A helical minibinder against a Halomarina HTH domain-containing protein

The starting design is an 88-residue minibinder that lays its second and third helices against an HTH domain-containing protein from an unclassified Halomarina. All structures and binding outcomes described here are computational estimates, and none has been measured.

Target sequence: MTDSAHSETVELYVRSLTASERQVRLDETLDRLARLEAAGELDDVTVHVWGEGVCLSGPAAETPVGRDIRGTVDEFREWAASSDVDLVGFERREARSMLTDECHENLRLPALALAHRTDGDLAFVAPCADGDGCRSVGDHLDSLEGAGEDPEHSSTTAKVSIRAD

Starting binder sequence: SISELEKFLEEFHEAVKKKKLSHLEFFKYLNKFIRLVQKYIKDSEKFYLFISEFNFLHNKLFENPSDGDLKKIIKTMKEMLDLVKKYQ

This is the structural model for those sequences.
Amino acid sequence: MTDSAHSETVELYVRSLTASERQVRLDETLDRLARLEAAGELDDVTVHVWGEGVCLSGPAAETPVGRDIRGTVDEFREWAASSDVDLVGFERREARSMLTDECHENLRLPALALAHRTDGDLAFVAPCADGDGCRSVGDHLDSLEGAGEDPEHSSTTAKVSIRAD
Amino acid sequence: SISELEKFLEEFHEAVKKKKLSHLEFFKYLNKFIRLVQKYIKDSEKFYLFISEFNFLHNKLFENPSDGDLKKIIKTMKEMLDLVKKYQ
Repeated sequence: MTDSAHSETVELYVRSLTASERQVRLDETLDRLARLEAAGELDDVTVHVWGEGVCLSGPAAETPVGRDIRGTVDEFREWAASSDVDLVGFERREARSMLTDECHENLRLPALALAHRTDGDLAFVAPCADGDGCRSVGDHLDSLEGAGEDPEHSSTTAKVSIRAD
Repeated sequence: SISELEKFLEEFHEAVKKKKLSHLEFFKYLNKFIRLVQKYIKDSEKFYLFISEFNFLHNKLFENPSDGDLKKIIKTMKEMLDLVKKYQ
């Protein structure tokens, strides 16, 4: 049931369920998202596990999960192109097949990524960068948390929330 | 300790019975479970196979959650606990 024609949702993308040196940052991000969802600032938050990378070519590229990840990354790249920004943390790497012929080209994924959707459309993807600097997942959450305090600065909120313009 | 894992599984079962967990709440439970198990059986082939299965089931639950998928997660958690006990 939708109470309005407007929805704000977030998809958080993480490398793995296993412990890592970035676990504290992940825990903080999850807590911040939980508070935003509980406060009604976000209508839904989902978490997706990507792994460290996805195979772009070679026999290992043909898994359902790999196709889903590549499709999501393609959507992010289309958003970034239309928004005149660069995605950060997505690095193409040639895989030397001397160890295996399973993967010839790999896309390294960021440790943490976030997609913010308004009415189902991508409004923002982090991390990204433009001429003004890099916007991390945390920076985007800062903006969402700050927008609830003072409505007078739509330009600042619009810049962060609508970098996809 | 192993009793910590058993207590966690009871807490997870209780939480699931009380209400439908949000996707965020569910991820936090799975992440915590994996961290607890990793203390006992790290760097084993069976551990990595379970992690792969958890990642798949977790992603599937977000897309189209079902009672059957939740039962699979719980079953996989119990199997992991049994493996931890075996390595005691």

On binder helix 2, Leu24 and Phe27 cover a hydrophobic patch that includes target Leu17, Leu30, Leu33 and Val47. On helix 3, His58 and Asn59 hydrogen-bond to the backbone of a target strand at Val47 and Val49. Each trial mutates the best design so far, called the parent sequence, and residues belong to the binder unless assigned to the target.

Trial 1 combines Leu30→Ile, Phe47→Trp and His58→Ser, and is predicted to weaken binding. Serine may be too short to keep the His58 hydrogen bond to target Val47, but the variant cannot be placed reliably, so the cause is uncertain.

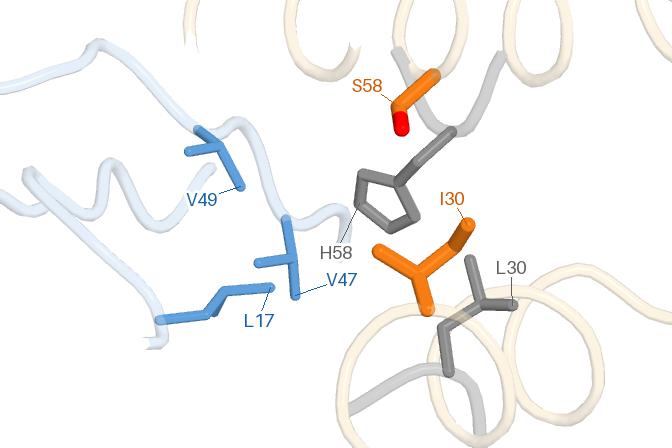
His58→Ser and Leu30→Ile near target Leu17, Val47 and Val49, with old side chains gray, new ones orange and target residues blue. Each close-up shows one of several predicted models, with close polar atoms joined by dashes; the text counts only contacts that most of the models share.

In trial 2, Phe27→Tyr, Leu30→Ile and Asn55→Leu are expected to reduce affinity greatly. No dependable arrangement emerges, although a tyrosine hydroxyl could be costly among the target leucines and valines that surround Phe27.

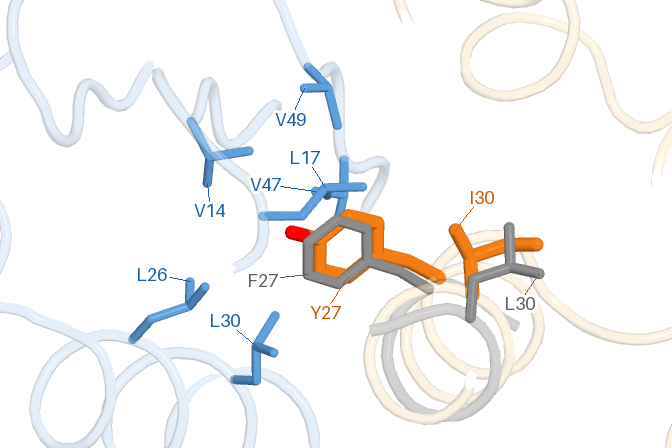
Phe27→Tyr and Leu30→Ile near target Val14, Leu17, Leu26, Leu30 and Val47.

Trial 3 makes Leu30→Glu alone, and the modelled interaction gets weaker. The leucine only grazes target Leu17, and the variant's placement is unresolved. A charge beside that hydrophobic residue is plausibly unfavorable.

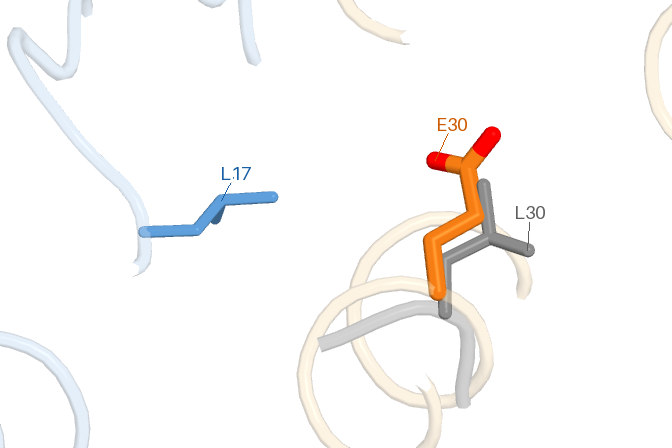
Leu30→Glu beside target Leu17.

Trial 4 introduces His23→Arg, Asn31→Arg and Phe62→Gln, which are predicted to strengthen binding greatly. Arg23 stays against target Thr46 and adds a salt bridge to target Asp44. Arg31 gives up the asparagine's bond to the target Leu17 backbone, but lies along target Leu26 and pairs with target Asp27. Where Phe62 only brushed target Val47, Gln62 hydrogen-bonds to its backbone. Long polar side chains seem to suit these acidic and backbone groups, though no mutation can be credited alone. All three are carried forward.

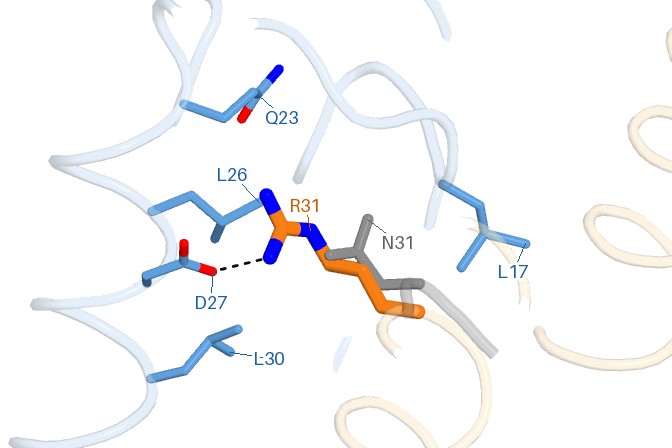
Asn31→Arg among target Leu17, Gln23, Leu26 and Asp27.

With Lys28→Met in trial 5, the modelled interface improves. Methionine forfeits a salt bridge to target Asp31 but still rests on target Leu30, and a backbone hydrogen bond appears between Leu24 and target Val45. A nonpolar side chain apparently fits this edge of the patch better, and Met28 joins the parent sequence.

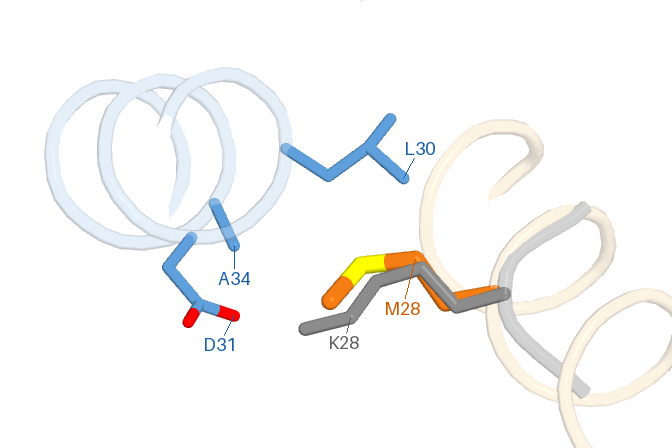
Lys28→Met near target Leu30, Asp31 and Ala34.

Trial 6, comprising Arg23→Val, Leu24→Tyr and Ile34→Leu, is predicted to be very damaging. Valine cannot keep the salt bridge to target Asp44, and tyrosine may crowd the space Leu24 fills against target Leu33, Ala34 and Val45. Both explanations are tentative because the variant has no trustworthy docked structure.

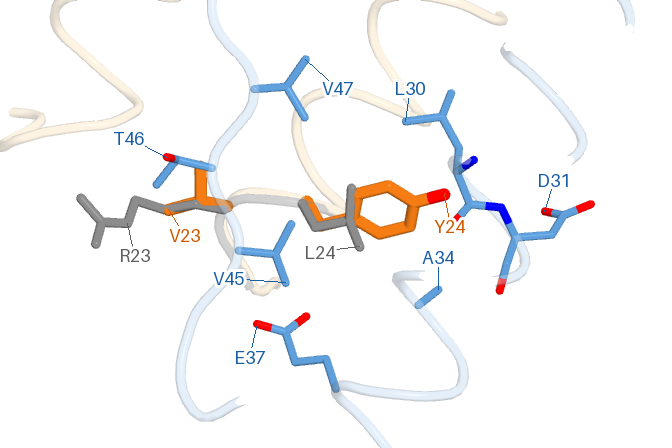
Leu24→Tyr and Arg23→Val, overlaid on the parent's pose, near target Ala34, Val45 and Thr46.

Trial 7 pairs Ile51→Val with Asn55→Glu and is expected to enhance affinity. Val51 touches target Thr18, as isoleucine did. Glu55 preserves the contact with target Val49 and also reaches target Leu17, hydrogen-bonding to its backbone, while Arg31 gains backbone bonds to target Leu17 and Ala19. A better hold on this loop probably explains the gain, and both mutations are kept.

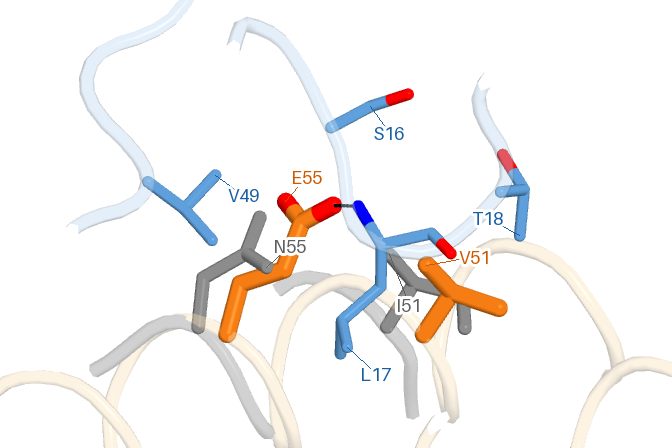
Asn55→Glu and Ile51→Val near target Ser16, Leu17, Thr18 and Val49.

In trial 8, Arg35→Phe and Gln62→His make the modelled interaction much weaker. Histidine reproduces the glutamine's contacts, whereas Phe35 loses the salt bridge to target Asp27 and merely skims target Ala19. Arg31 also loses its bond to that alanine. Suspicion therefore falls on position 35, although it is not tested alone.

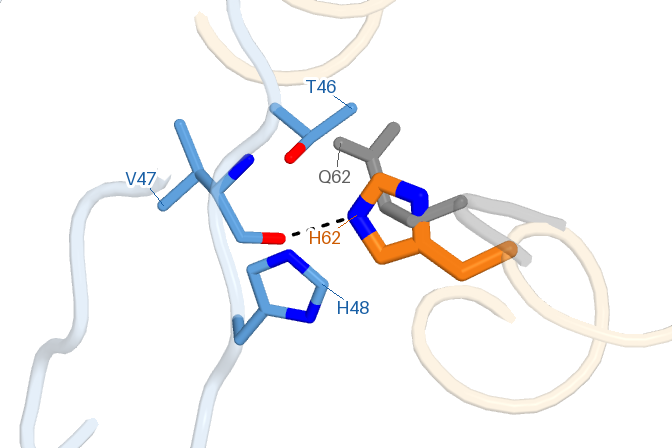
Gln62→His beside target Thr46, Val47 and His48.

Leu36→Met, in trial 9, is predicted to be tolerated without benefit. Neither side chain makes lasting contact with the target from this helix 2 position, and the parent sequence stands.

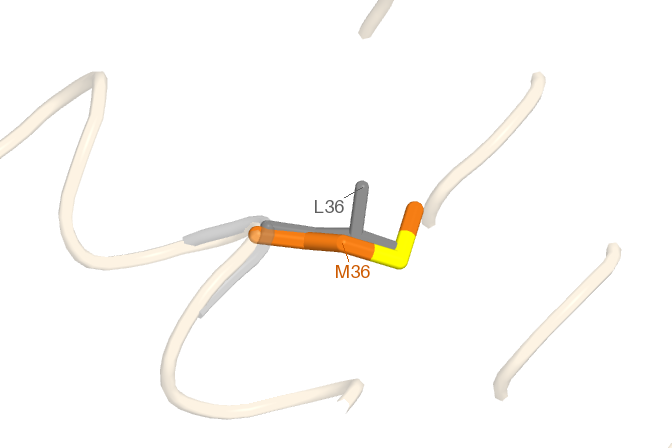
Leu36→Met, with no target residue close enough to draw.

Trial 10 brings His58→Asn and Glu63→Lys, a combination predicted to be advantageous. Asn58 maintains the hydrogen bond to the target Val47 backbone. Glu63 placed a negative charge near target Asp68, and lysine turns that likely repulsion into a salt bridge, the more evident explanation. Both mutations enter the parent sequence.

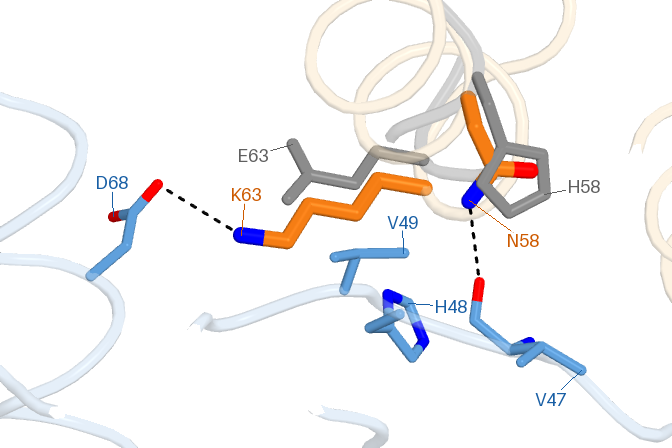
His58→Asn and Glu63→Lys near target Val47, His48, Val49 and Asp68.

Trial 11 makes Asp67→Glu and Leu70→Val, leaving predicted binding about the same. These helix 4 positions have no persistent target contact before or after, and neither mutation is kept.

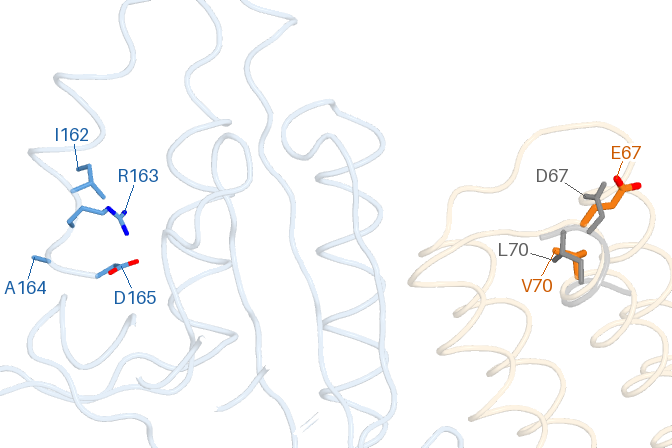
Asp67→Glu and Leu70→Val with target Ile162 through Asp165.

With Phe27→Leu, Glu55→Asp and Asn59→Ser in trial 12, the modelled interface deteriorates sharply. Leu27 no longer reaches target Leu30, Asp55 lets go of target Leu17 and Val49, and Ser59 loses the backbone bond to target Val49. The binder also shifts, suggesting that the smaller side chains together cannot span the original gaps.

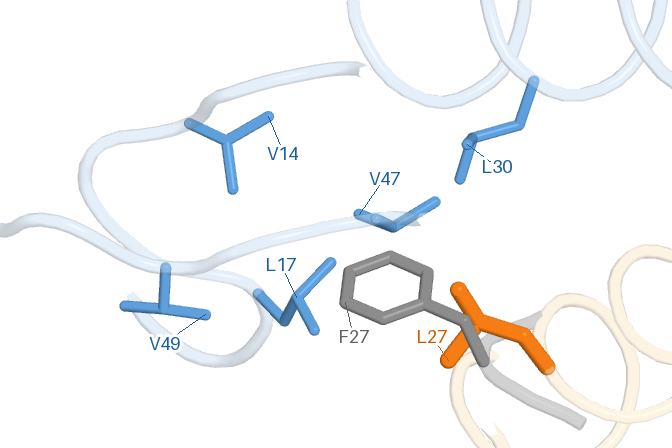
Phe27→Leu among target Val14, Leu17, Leu30 and Val47.

Trial 13, Phe26→Tyr, has little effect on expected affinity. Unlike neighboring Phe27, neither ring steadily engages the target, and the parent sequence is unchanged.

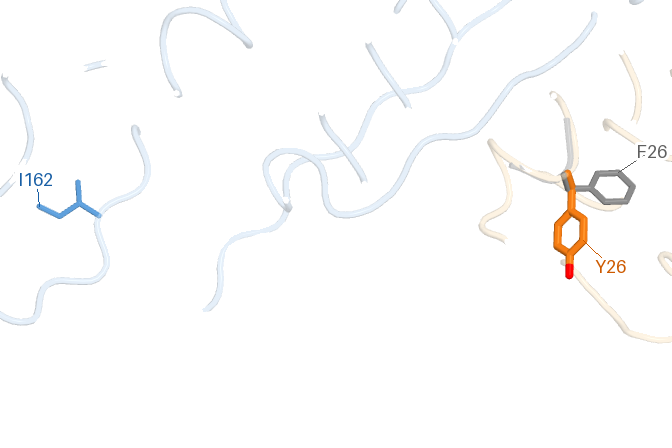
Phe26→Tyr with target Ile162.

In trial 14, Glu55→Ala and Asn58→Asp are predicted to weaken binding severely. Their backbone hydrogen bonds to target Leu17 and Val47 both disappear. Alanine has no polar side chain and aspartate lacks asparagine's amide donor, which probably accounts for these losses.

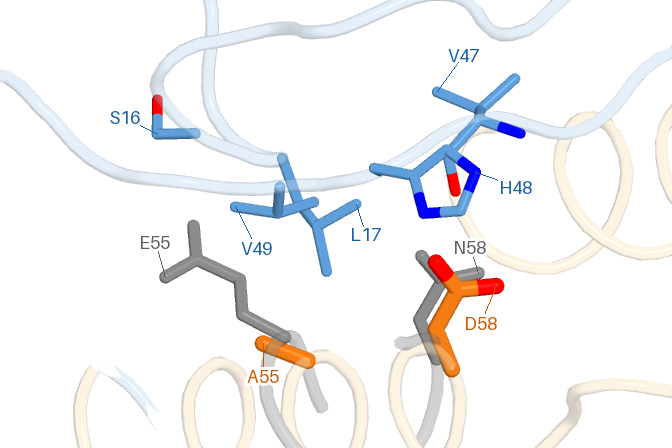
Glu55→Ala and Asn58→Asp near target Leu17, Val47 and Val49.

Trial 15 combines Phe27→Leu with Glu55→Phe, and the modelled interaction gets far weaker. Leu27 keeps the same hydrophobic partners this time, and Phe55 lies against target Leu17 and Thr18, but the glutamate's backbone bond is gone and the binder shifts. Nonpolar contact may be a poor substitute for that bond, though Leu27 could share the blame.

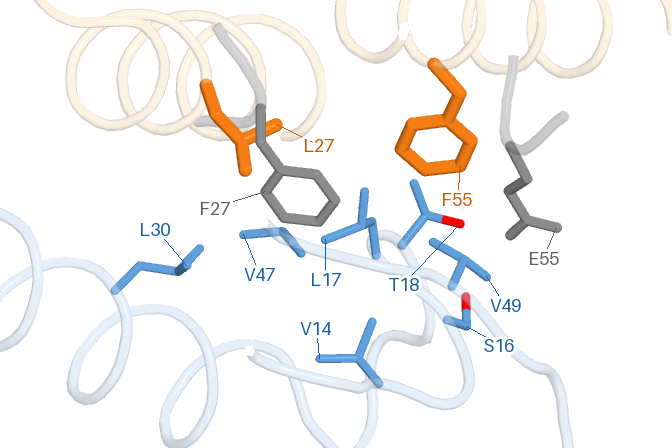
Phe27→Leu and Glu55→Phe near target Leu17, Thr18, Leu30 and Val47.

Ser22→Thr and Arg31→Leu, in trial 16, are predicted to be roughly neutral. Thr22, in a loop, retains the hydrogen bond to target Glu37. Leu31 trades the arginine's salt bridge and backbone bonds for nonpolar contact with target Leu17. The contacts do not readily explain why this costs so little, and the parent sequence is retained.

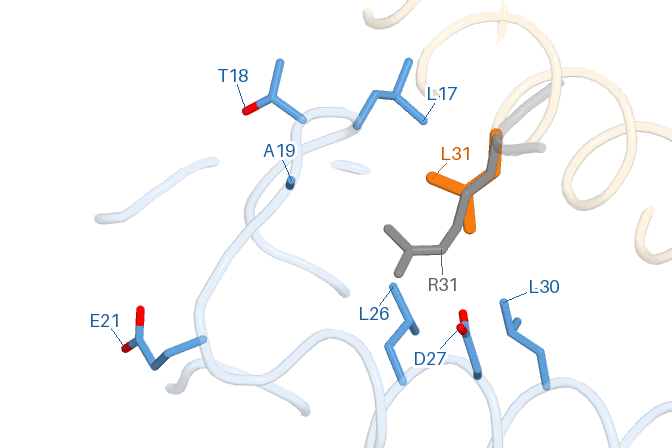
Arg31→Leu near target Leu17, Ala19, Leu26 and Asp27.

Trial 17 introduces Arg23→His and Leu30→Pro, which are expected to reduce affinity. Histidine replaces the salt bridge to target Asp44 with a hydrogen bond, while proline loses contact with target Leu17 and may distort helix 2. Either could contribute.

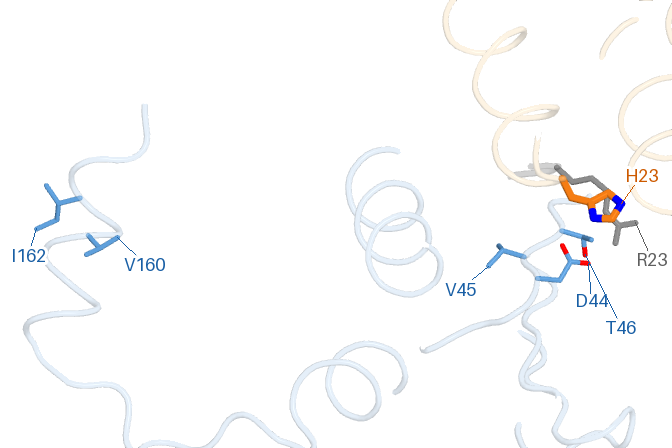
Arg23→His near target Asp44, Val45 and Thr46.

The best design is therefore the parent sequence established in trial 10, carrying His23→Arg, Lys28→Met, Asn31→Arg, Ile51→Val, Asn55→Glu, His58→Asn, Phe62→Gln and Glu63→Lys. Its interface is modelled with confidence, and it is predicted to bind far more strongly than the starting design.

Final binder sequence: SISELEKFLEEFHEAVKKKKLSRLEFFMYLRKFIRLVQKYIKDSEKFYLFVSEFEFLNNKLQKNPSDGDLKKIIKTMKEMLDLVKKYQ

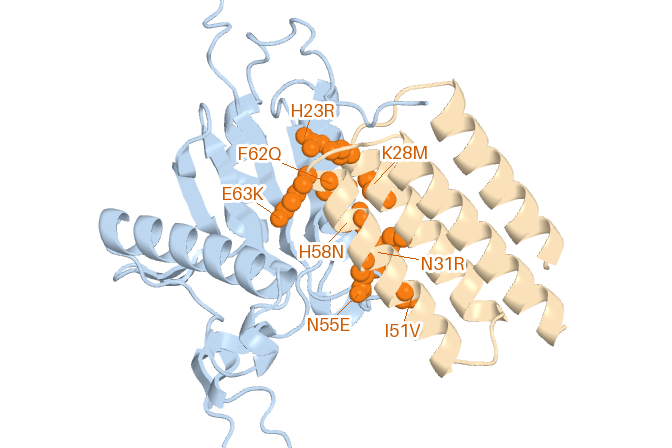
The final complex, with the target pale blue, the binder pale orange and side chains that differ from the start as orange spheres.

Against this target, the predictions favor a nonpolar center on helix 2, with Leu24, Phe27, Met28 and Leu30 covering the patch formed by target Leu17, Leu30, Leu33, Ala34 and Val47. Around it they favor positive charges facing acidic residues, notably Arg23 by target Asp44 and Lys63 by target Asp68. Arginine also appears useful at position 35, where it meets target Asp27 or, in the final model, the target Ala19 backbone. Position 31 is more permissive, accommodating arginine or, alongside Thr22, leucine.

On helix 3, the predictions favor polar side chains that reach the target's backbone: Glu55 to target Leu17, Asn58 and Gln62 to target Val47, and Asn59 to target Val49. They argue against glutamate at position 30 and, on the less direct evidence of combined mutations, against replacing Phe27, enlarging Leu24, putting proline in helix 2, or removing the reach and hydrogen-bonding groups of positions 55, 58 and 59.